Design review of a minibinder for a UspA domain protein

The site on this UspA domain-containing protein from Frondihabitans sp. PAMC 28766 posed a mixed chemical problem. A largely nonpolar β-strand offered backbone groups for hydrogen bonding, while acidic and basic side chains lay around it. A binder had to cover the greasy surface and accommodate the charges at its rim.

Target sequence: MTYHTAPSRPDATATPVGAIVVGYDTSASSLAAVRRGISLATDLHRDLRVVLAWTMPVSFSGFPFTSWSPQEDAQQMLAHLAGMLFPQGAPAFFSAVSVEGEAARVLINESKGAEMLLVGSRGHGGFAGLLLGSVSSACAEHAMCPVLIMRASVDEPQGVAHPLLVEAAR

Starting design, a 69-residue minibinder: SEYVELRMSLARLARLVRRAKRLGNARGERLNDAEAVAEVMRVYAGVDYDGEPITVDKRGRVSLKQRIP

Co-folded model of the target and the binder:
Amino acid sequence: MTYHTAPSRPDATATPVGAIVVGYDTSASSLAAVRRGISLATDLHRDLRVVLAWTMPVSFSGFPFTSWSPQEDAQQMLAHLAGMLFPQGAPAFFSAVSVEGEAARVLINESKGAEMLLVGSRGHGGFAGLLLGSVSSACAEHAMCPVLIMRASVDEPQGVAHPLLVEAAR
Amino acid sequence: SEYVELRMSLARLARLVRRAKRLGNARGERLNDAEAVAEVMRVYAGVDYDGEPITVDKRGRVSLKQRIP
């Protein structure tokens, strides 16, 4: 008769409740998101969970692979990140995980129960006219917590009033 | 230039604004709405908010933007 009390919730091993979640893909804007996430997690007394999504190619057998693994690559990228951020060892509030799946779906799922989600913008990496990459745009629309977007080199189009102000002025 | 953008539901922003006002009152600081929004941006985006207009999309989600020097 000894069964669940309080800790039987399925999310006991998932993202800690109220964590700051950050999407990382090695881009400069995602690194900026990680750095800001560290500061926010410290100030808010929250855990920080850095998430790097990875996928397997659809047709893996067609490649001349002998030692390539997207999962191992993702783990190496996260280890490099942690070593760069914390040369003397990561603090207890910091964790970095690789998760298999399409990045937007992974991050939207990680936003369940999170205090907030931080993402970078990839729109200025050579695609003129893009304000957000597809991942950050989908997170902004569908995440289940506040989303902070680090938008390097995007804010200058403002010579114009905000679109809502222009429409309201009609 | 660079900036940050904080996105959330209007309902969530309202809750955070009320929380900011309650915390301010506990410290003897009576925050008006604009000051409470600035506190939300300071806490959740780590920036000093200069009061840029808030935008709201057709689904009721708000966007708060702040330029970073």
């Amino acid at each position: 008769m000894t069964y669940h009390t309080a800790p039987s919730r399925p999310d006991a091993t998932a993202t800690p409740v109220g964590a700051i979640v950050v999407g990382y893909d090695t881009s400069a804007s995602s690194l900026a998101a990680v750095r800001r996430g560290i500061s926010l997690a410290t100030d808010l007394h929250r855990d920080l969970r850095v998430v790097l999504a990875w996928t397997m190619p659809v047709s893996f057998s067609g490649f001349p692979f002998t030692s390539w693994s997207p999962q191992e690559d993702a783990q190496q990228m996260l280890a490099h990140l942690a070593g760069m951020l914390f040369p003397q060892g990561a603090p207890a509030f910091f964790s970095a995980v690789s998760v298999e799946g399409e990045a937007a779906r992974v991050l939207i799922n990680e936003s369940k129960g999170a205090e907030m989600l931080l993402v970078g913008s990839r729109g200025h990496g050579g695609f003129a006219g893009l304000l957000l990459g597809s991942v950050s745009s989908a997170c902004a629309e569908h995440a289940m917590c506040p989303v902070l977007i680090m938008r390097a080199s995007v804010d200058e189009p403002q010579g114009v009033a905000h679109p809502l102000l222009v429409e309201a002025a009609r | 230039s660079e900036y940050v953008e904080l996105r959330m539901s209007l309902a969530r922003l309202a809750r955070l604004v009320r929380r900011a006002k309650r915390l301010g009152n506990a410290r003897g600081e009576r925050l008006n709405d604009a000051e409470a929004v600035a506190e939300v941006m300071r806490v959740y985006a780590g920036v000093d908010y200069d009061g840029e207009p808030i935008t709201v999309d057709k689904r009721g989600r708000v966007s708060l933007k702040q330029r970073i020097p």

Every structure and binding outcome here came from computation, with no experimental measurement. At the start, the binder's first strand ran along target residues Val147 to Arg151, and the end of its second helix met target Arg36, Leu44 and Glu115. Each mutant was built from, and compared with, the working design, meaning the best one so far. All substitutions were in the binder.

Mutant 1. Glutamate went in place of Arg67, a third-strand residue with no steady target contact. The substitution was predicted to weaken binding greatly and was dropped. No reliable bound structure emerged. No lost contact accounted for this, though the reversed charge may have been unwelcome near target Asp155.

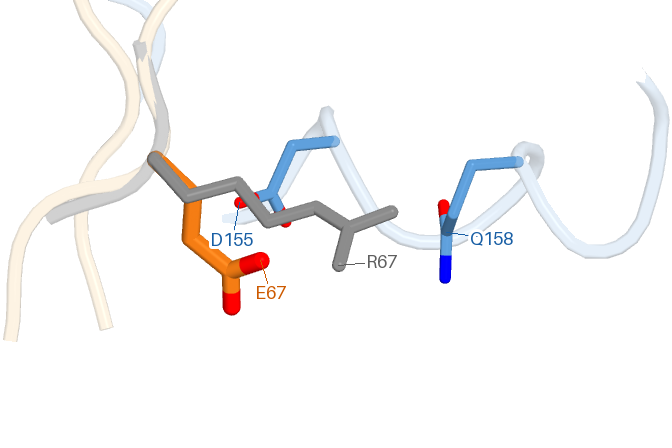
Glutamate in place of Arg67 near target Asp155 and Gln158, with the old side chain gray, the new one orange and target residues blue. In every panel, a dashed line is a polar contact in that particular model; a bond that most other predictions lack is treated as absent in the text.

Mutant 2. Arginine went in place of Met8, which lay in the first strand against target Pro146. For predicted binding this was severely detrimental, and methionine stayed. The complex could not be modelled with confidence. A charged group was probably a poor substitute for a flexible, nonpolar side chain resting on a proline ring.

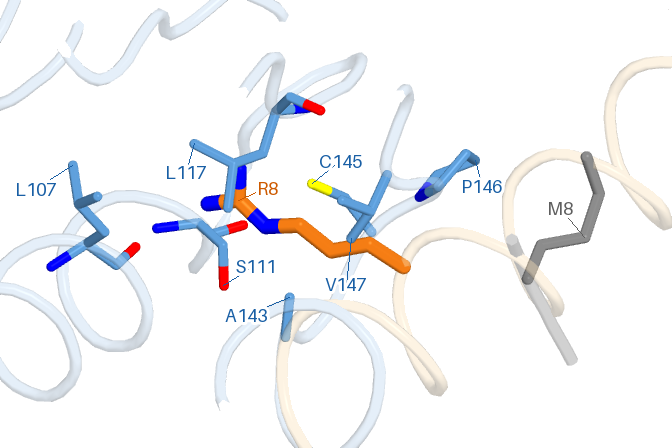
Arginine in place of Met8, with target residues including Cys145, Pro146 and Val147.

Mutant 3. Methionine went in place of Ser1, at the N-terminus, where the serine had no lasting hold on the target. This yielded a looser binder in the model and was set aside. Met1 formed a backbone hydrogen bond with target Ser153, and binder Arg61 gained one to the backbone of target Glu141. These added bonds left the decline unexplained.

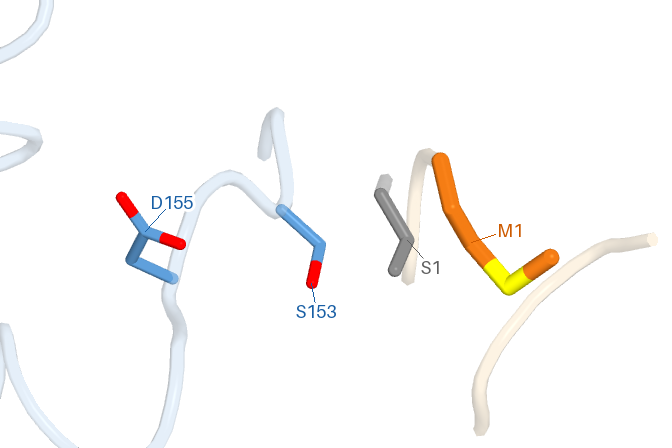
Methionine in place of Ser1, beside target Ser153 and Asp155.

Mutant 4. Proline went in place of the same unengaged Ser1. It made the binder bind better, as computed, and this mutant became the working design. Pro1 had no steady target contact either, but the binder shifted on the target. The ring may have helped by restricting the backbone just ahead of the pairing strand.

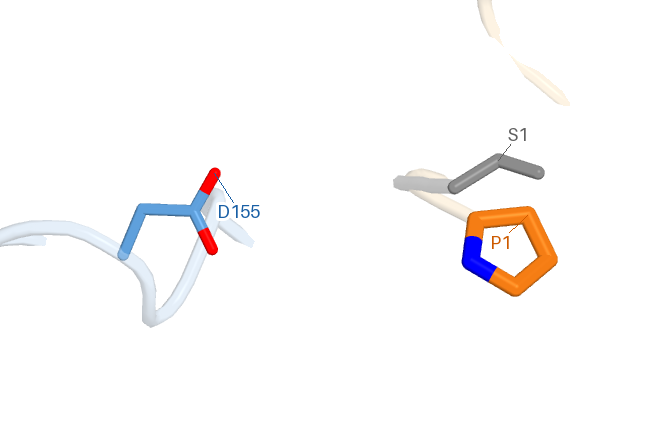
Proline in place of Ser1, near target Asp155.

Mutant 5. Leucine went in place of Ala14, a first-helix residue that did not consistently touch the target. Per the model, this impaired recognition, so alanine was retained. Leu14 found no partner. Binder Arg12 gained a hydrogen bond to the backbone of target Met144, while binder Val43 lost its packing against target Leu44. The extra bulk may have disturbed the seating of the helices.

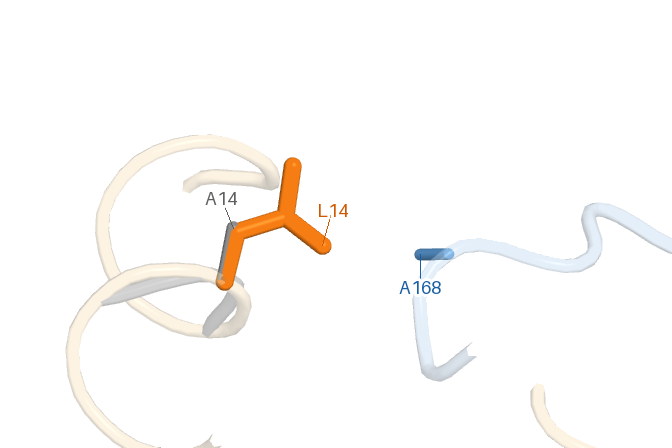
Leucine in place of Ala14, near target Ala168.

Mutant 6. Methionine went in place of both Tyr3 and Leu6, serine in place of Glu5, and arginine in place of Gly46. In the first strand, Tyr3 had packed against target Arg151 and paired with its backbone, Glu5 had paired with the backbone of target Ile149, and Leu6 had rested on target Leu148. The backbone of Gly46, in a loop, had hydrogen-bonded to target Arg36. The set sharply weakened predicted binding and was discarded. No dependable binding mode remained. Altering much of the strand while putting a positive charge by target Arg36 offered several possible causes, none isolated.

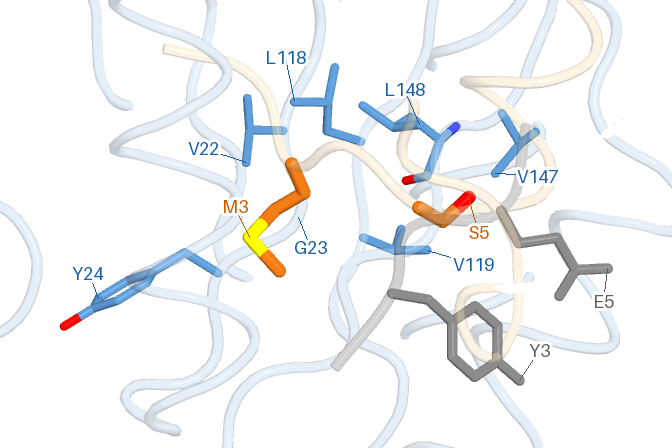
Methionine in place of Tyr3 and serine in place of Glu5, with target residues including Val147 and Leu148.

Mutant 7. Leucine went in place of Ala45, which ended the second helix, packed against target Leu148 and hydrogen-bonded through its backbone to target Arg36. The computed effect on binding was strongly detrimental, and the mutant was abandoned. The model could not settle on a placement for the binder. Leucine was probably too large for a spot where the backbone approached the target so closely.

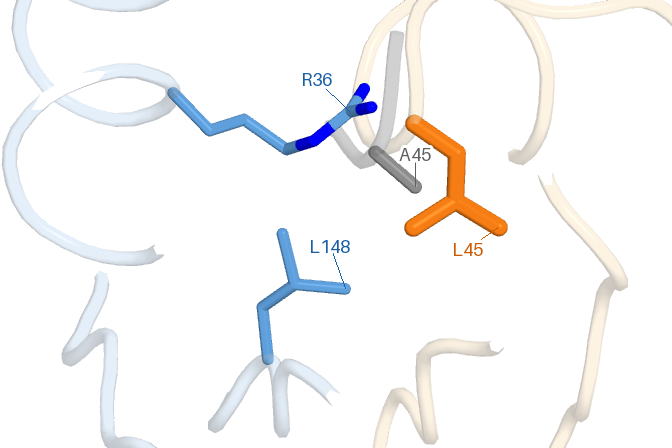
Leucine in place of Ala45, beside target Arg36 and Leu148.

Mutant 8. Isoleucine went in place of Glu5, whose backbone paired with target Ile149. The result was expected to be a far looser binder, so glutamate stayed. No credible complex was obtained. Isoleucine generally suits β-strands and could in principle make the same backbone bond, which suggested that the glutamate side chain itself mattered.

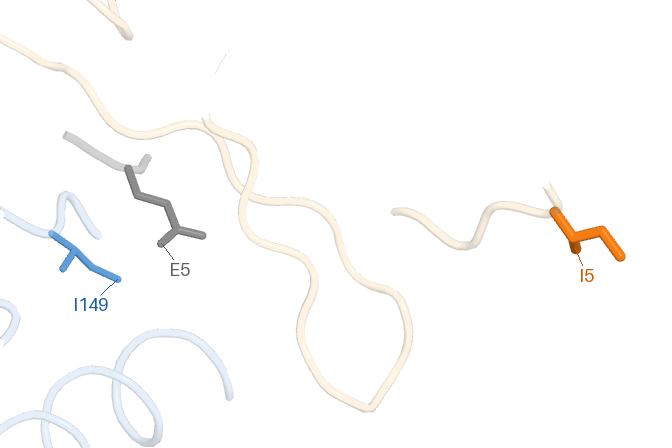
Isoleucine in place of Glu5, opposite target Ile149.

Mutant 9. This combined leucine in place of Glu2, methionine in place of Leu6, histidine in place of Tyr44 and glutamate in place of Ile68. Glu2 had lain against target Ala152 and Ser153, hydrogen-bonding to the latter's backbone, and Leu6 had covered target Leu148. Tyr44, in the second helix, had packed on target Glu115 and Met116 and hydrogen-bonded to Glu115. Ile68, near the C-terminus, had only grazed target Arg36. Together they made the binder bind much worse in the prediction, and none was kept. Its position became uncertain. Loss of the tyrosine's reach was one plausible cause among several.

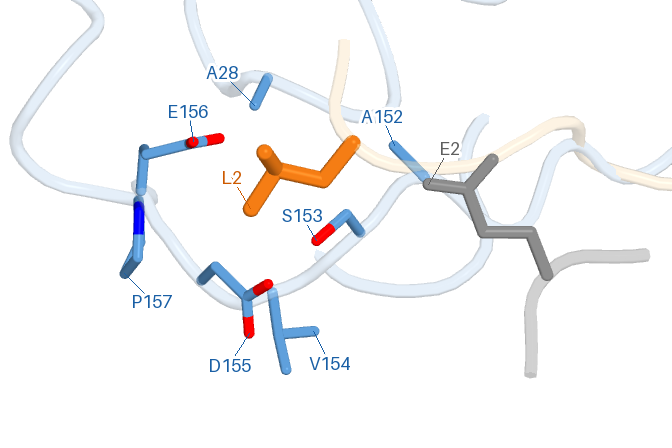
Leucine in place of Glu2, with target residues including Ala152, Ser153 and Val154.

Mutant 10. Glutamate went in place of Arg27, glutamine in place of Glu35, isoleucine in place of Val43 and valine in place of Lys65. Of the old residues, only Val43 in the second helix had steadily touched the target, at Leu44. Per the model, the combination enhanced recognition, and it became the working design with Pro1 retained. Ile43 kept the contact with target Leu44, and Val65 in the third strand now packed against target Val154. Glu27 and Gln35 made no steady contact, and binder Tyr3 stopped packing on target Arg151. Better nonpolar coverage was a reasonable explanation, but no single substitution could be credited.

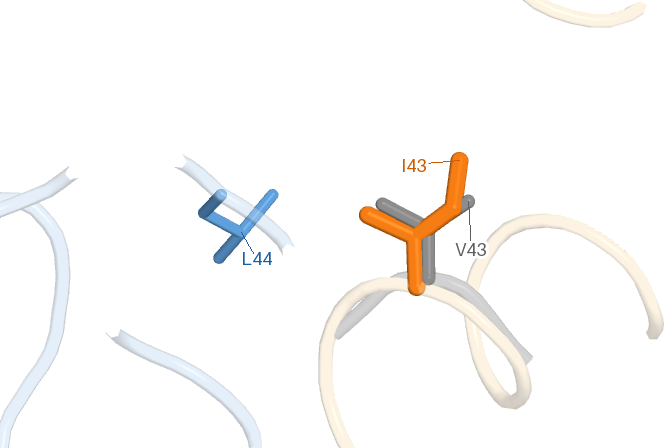
Isoleucine in place of Val43, beside target Leu44.

Mutant 11. Threonine went in place of Ala45, aspartate in place of both Glu52 and Arg59, and tyrosine in place of Arg61. Ala45 had engaged target Arg36 and Leu148, and the loop residue Glu52 had no regular partner. Arg59 had formed a salt bridge with target Glu141, against which Arg61 had packed. The set left predicted binding about unchanged and was not adopted. Thr45 preserved alanine's contacts, suggesting room for a small side chain. Neither aspartate engaged the target, but Tyr61 hydrogen-bonded to the backbone of target Glu141. The binder shifted, its Arg7 bonding to the backbone of target Ala140 and its Arg19 approaching both target Glu115 and the like-charged target Arg46. Gains and losses may have cancelled.

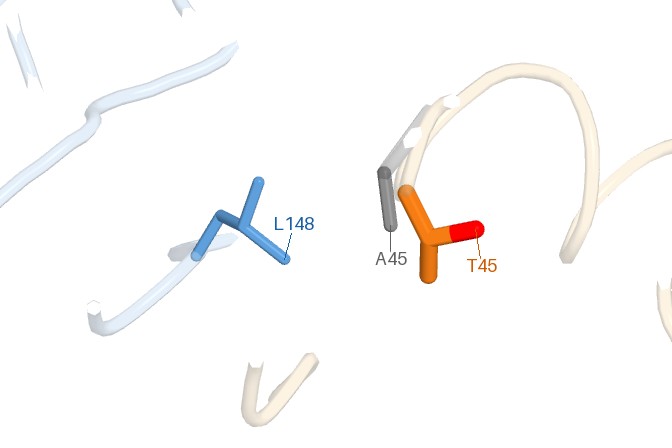
Threonine in place of Ala45, beside target Leu148.

Mutant 12. Glutamine went in place of Arg12, which reached from the first helix to target Pro146. For modelled binding this was detrimental, and arginine stayed. Gln12 touched target Cys145 as well as Pro146, but the binder moved. Its Leu6 gained contact with target Met116 and its Ile43 with target Arg36, while its Arg19 neared target Arg46. Meanwhile binder Pro1 left target Ala32 and Met150, where it had sat in the working design, and binder Glu2 lost its backbone bond to target Arg151. Loosening that end of the strand probably outweighed the gains.

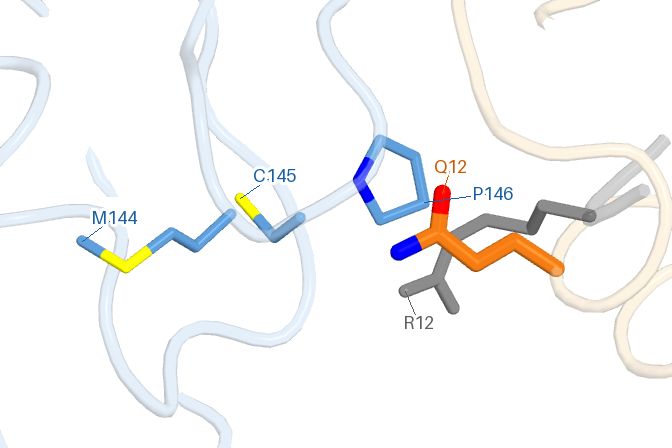
Glutamine in place of Arg12, with target Met144, Cys145 and Pro146.

Mutant 13. Methionine went in place of Pro1, arginine in place of Ala14, and glutamate in place of both Val65 and Arg67. Pro1 had packed on target Ala32, Met150 and Arg151, Ala14 had brushed target Val166 and Ala169, and Val65 had met target Val154. Arg67 had no steady contact. These yielded a much looser predicted binder and were dropped. Met1 made a backbone bond to target Ser153, while the other new residues found no partners. The binder shifted, losing the bond from its Glu2 to target Arg151 and the packing of its Tyr3 on target Ala152 and Ser153. Met1 and Glu67 had each fared poorly alone, so both may have contributed.

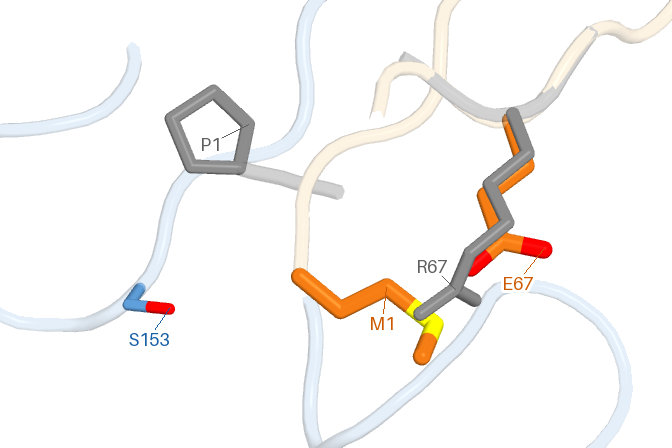
Methionine in place of Pro1 and glutamate in place of Arg67, with target Ser153.

Mutant 14. Tyrosine went in place of Leu6, phenylalanine in place of Met8, leucine in place of Arg18 and arginine in place of Tyr44. Leu6 and Met8 had covered target Leu148 and Pro146, Arg18 in the first helix had lain against the like-charged target Arg170, and Tyr44 had held target Glu115 and Met116. The group was computed to make binding far worse and was not carried forward. No trustworthy arrangement was found. Any relief of repulsion may have been swamped by crowding from the new rings or by loss of Tyr44.

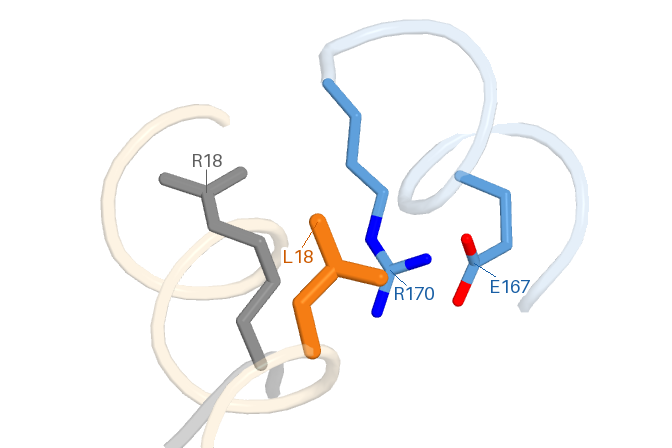
Leucine in place of Arg18, near target Glu167 and Arg170.

Mutant 15. Methionine went in place of Glu5. In this working design, the glutamate paired with the backbone of target Ile149, packed on target Ile149 and Arg151, and formed a salt bridge with that arginine. Per the model, the substitution badly impaired recognition, and glutamate remained. Met5 kept the backbone bond and packed on target Phe127, Leu130 and Ile149, but the salt bridge was gone and the binder moved. Its Tyr3 traded target Ala152 for Leu130 and Arg151, and its Pro1 left target Ala32 and Met150. Taken with the isoleucine result, this suggested that an acid here helped position the strand in a way nonpolar packing could not.

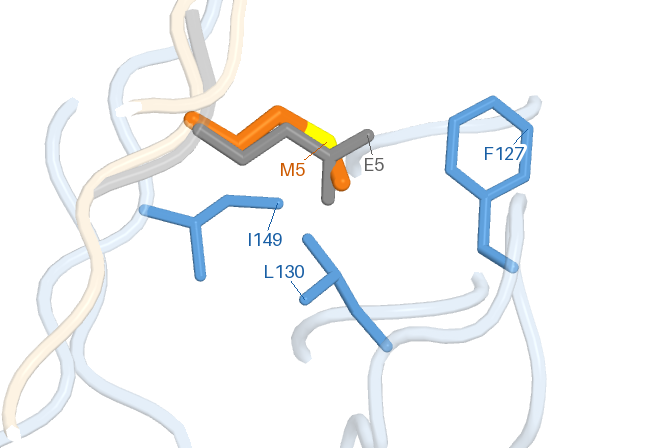
Methionine in place of Glu5, with target Phe127, Leu130 and Ile149.

Mutant 16. Methionine went in place of Leu10, which packed from the first helix onto target Leu165 and Ala169. Predicted binding was essentially unchanged, and leucine was kept. Met10 met target Leu164 instead, binder Ile54 picked up target Leu165, and binder Tyr3 lost target Ala152. This stretch near the target's C-terminus apparently accepted either nonpolar arrangement.

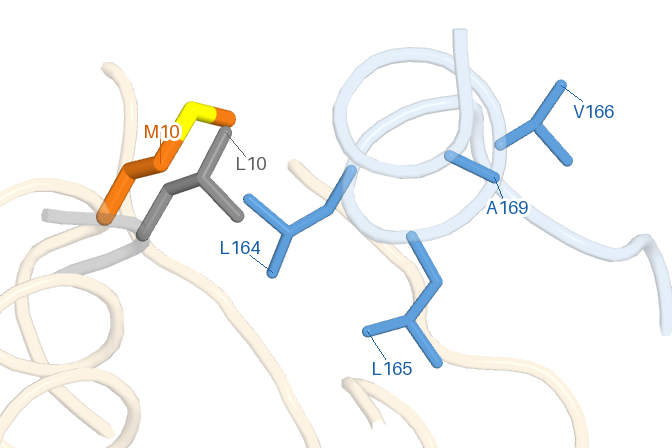
Methionine in place of Leu10, with target Leu164, Leu165, Val166 and Ala169.

The best design overall was mutant 10, carrying Pro1, Glu27, Gln35, Ile43 and Val65. Its predicted binding was far better than that of the starting design, and its interface was modelled with confidence.

Final design: PEYVELRMSLARLARLVRRAKRLGNAEGERLNDAQAVAEVMRIYAGVDYDGEPITVDKRGRVSLVQRIP

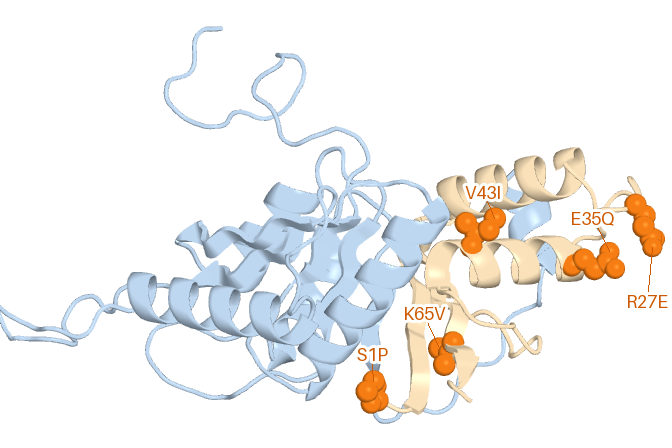
The whole final complex, with the target pale blue, the binder pale orange and side chains that differ from the start as orange spheres.

The predictions favored a binder whose first strand paired, through Glu2, Tyr3, Glu5 and Arg7, with the backbone of target Val147, Ile149 and Arg151. They favored proline at binder position 1, glutamate at 5 facing target Arg151, and methionine at 8 and arginine at 12 over target Pro146. Binder Val4 and Leu6 supplied aliphatic cover for target Leu148, though neither was varied alone. In the second helix, the preferred arrangement was a branched nonpolar residue at 43 against target Leu44, tyrosine at 44 against target Glu115 and Met116, and a small residue at 45, whose backbone joined that of Gly46 in bonding to target Arg36. Nonpolar side chains at binder positions 10, 13, 17 and 65 covered the target's C-terminal stretch and Val154. The evidence for positions 43, 44 and 65 came only from combined substitutions.

The predictions disfavored methionine at binder position 1, nonpolar replacements for Glu5, arginine at 8, glutamine at 12, leucine at 14 or 45, and glutamate at 67. New contacts did not compensate when the start of the pairing strand slipped from its seat.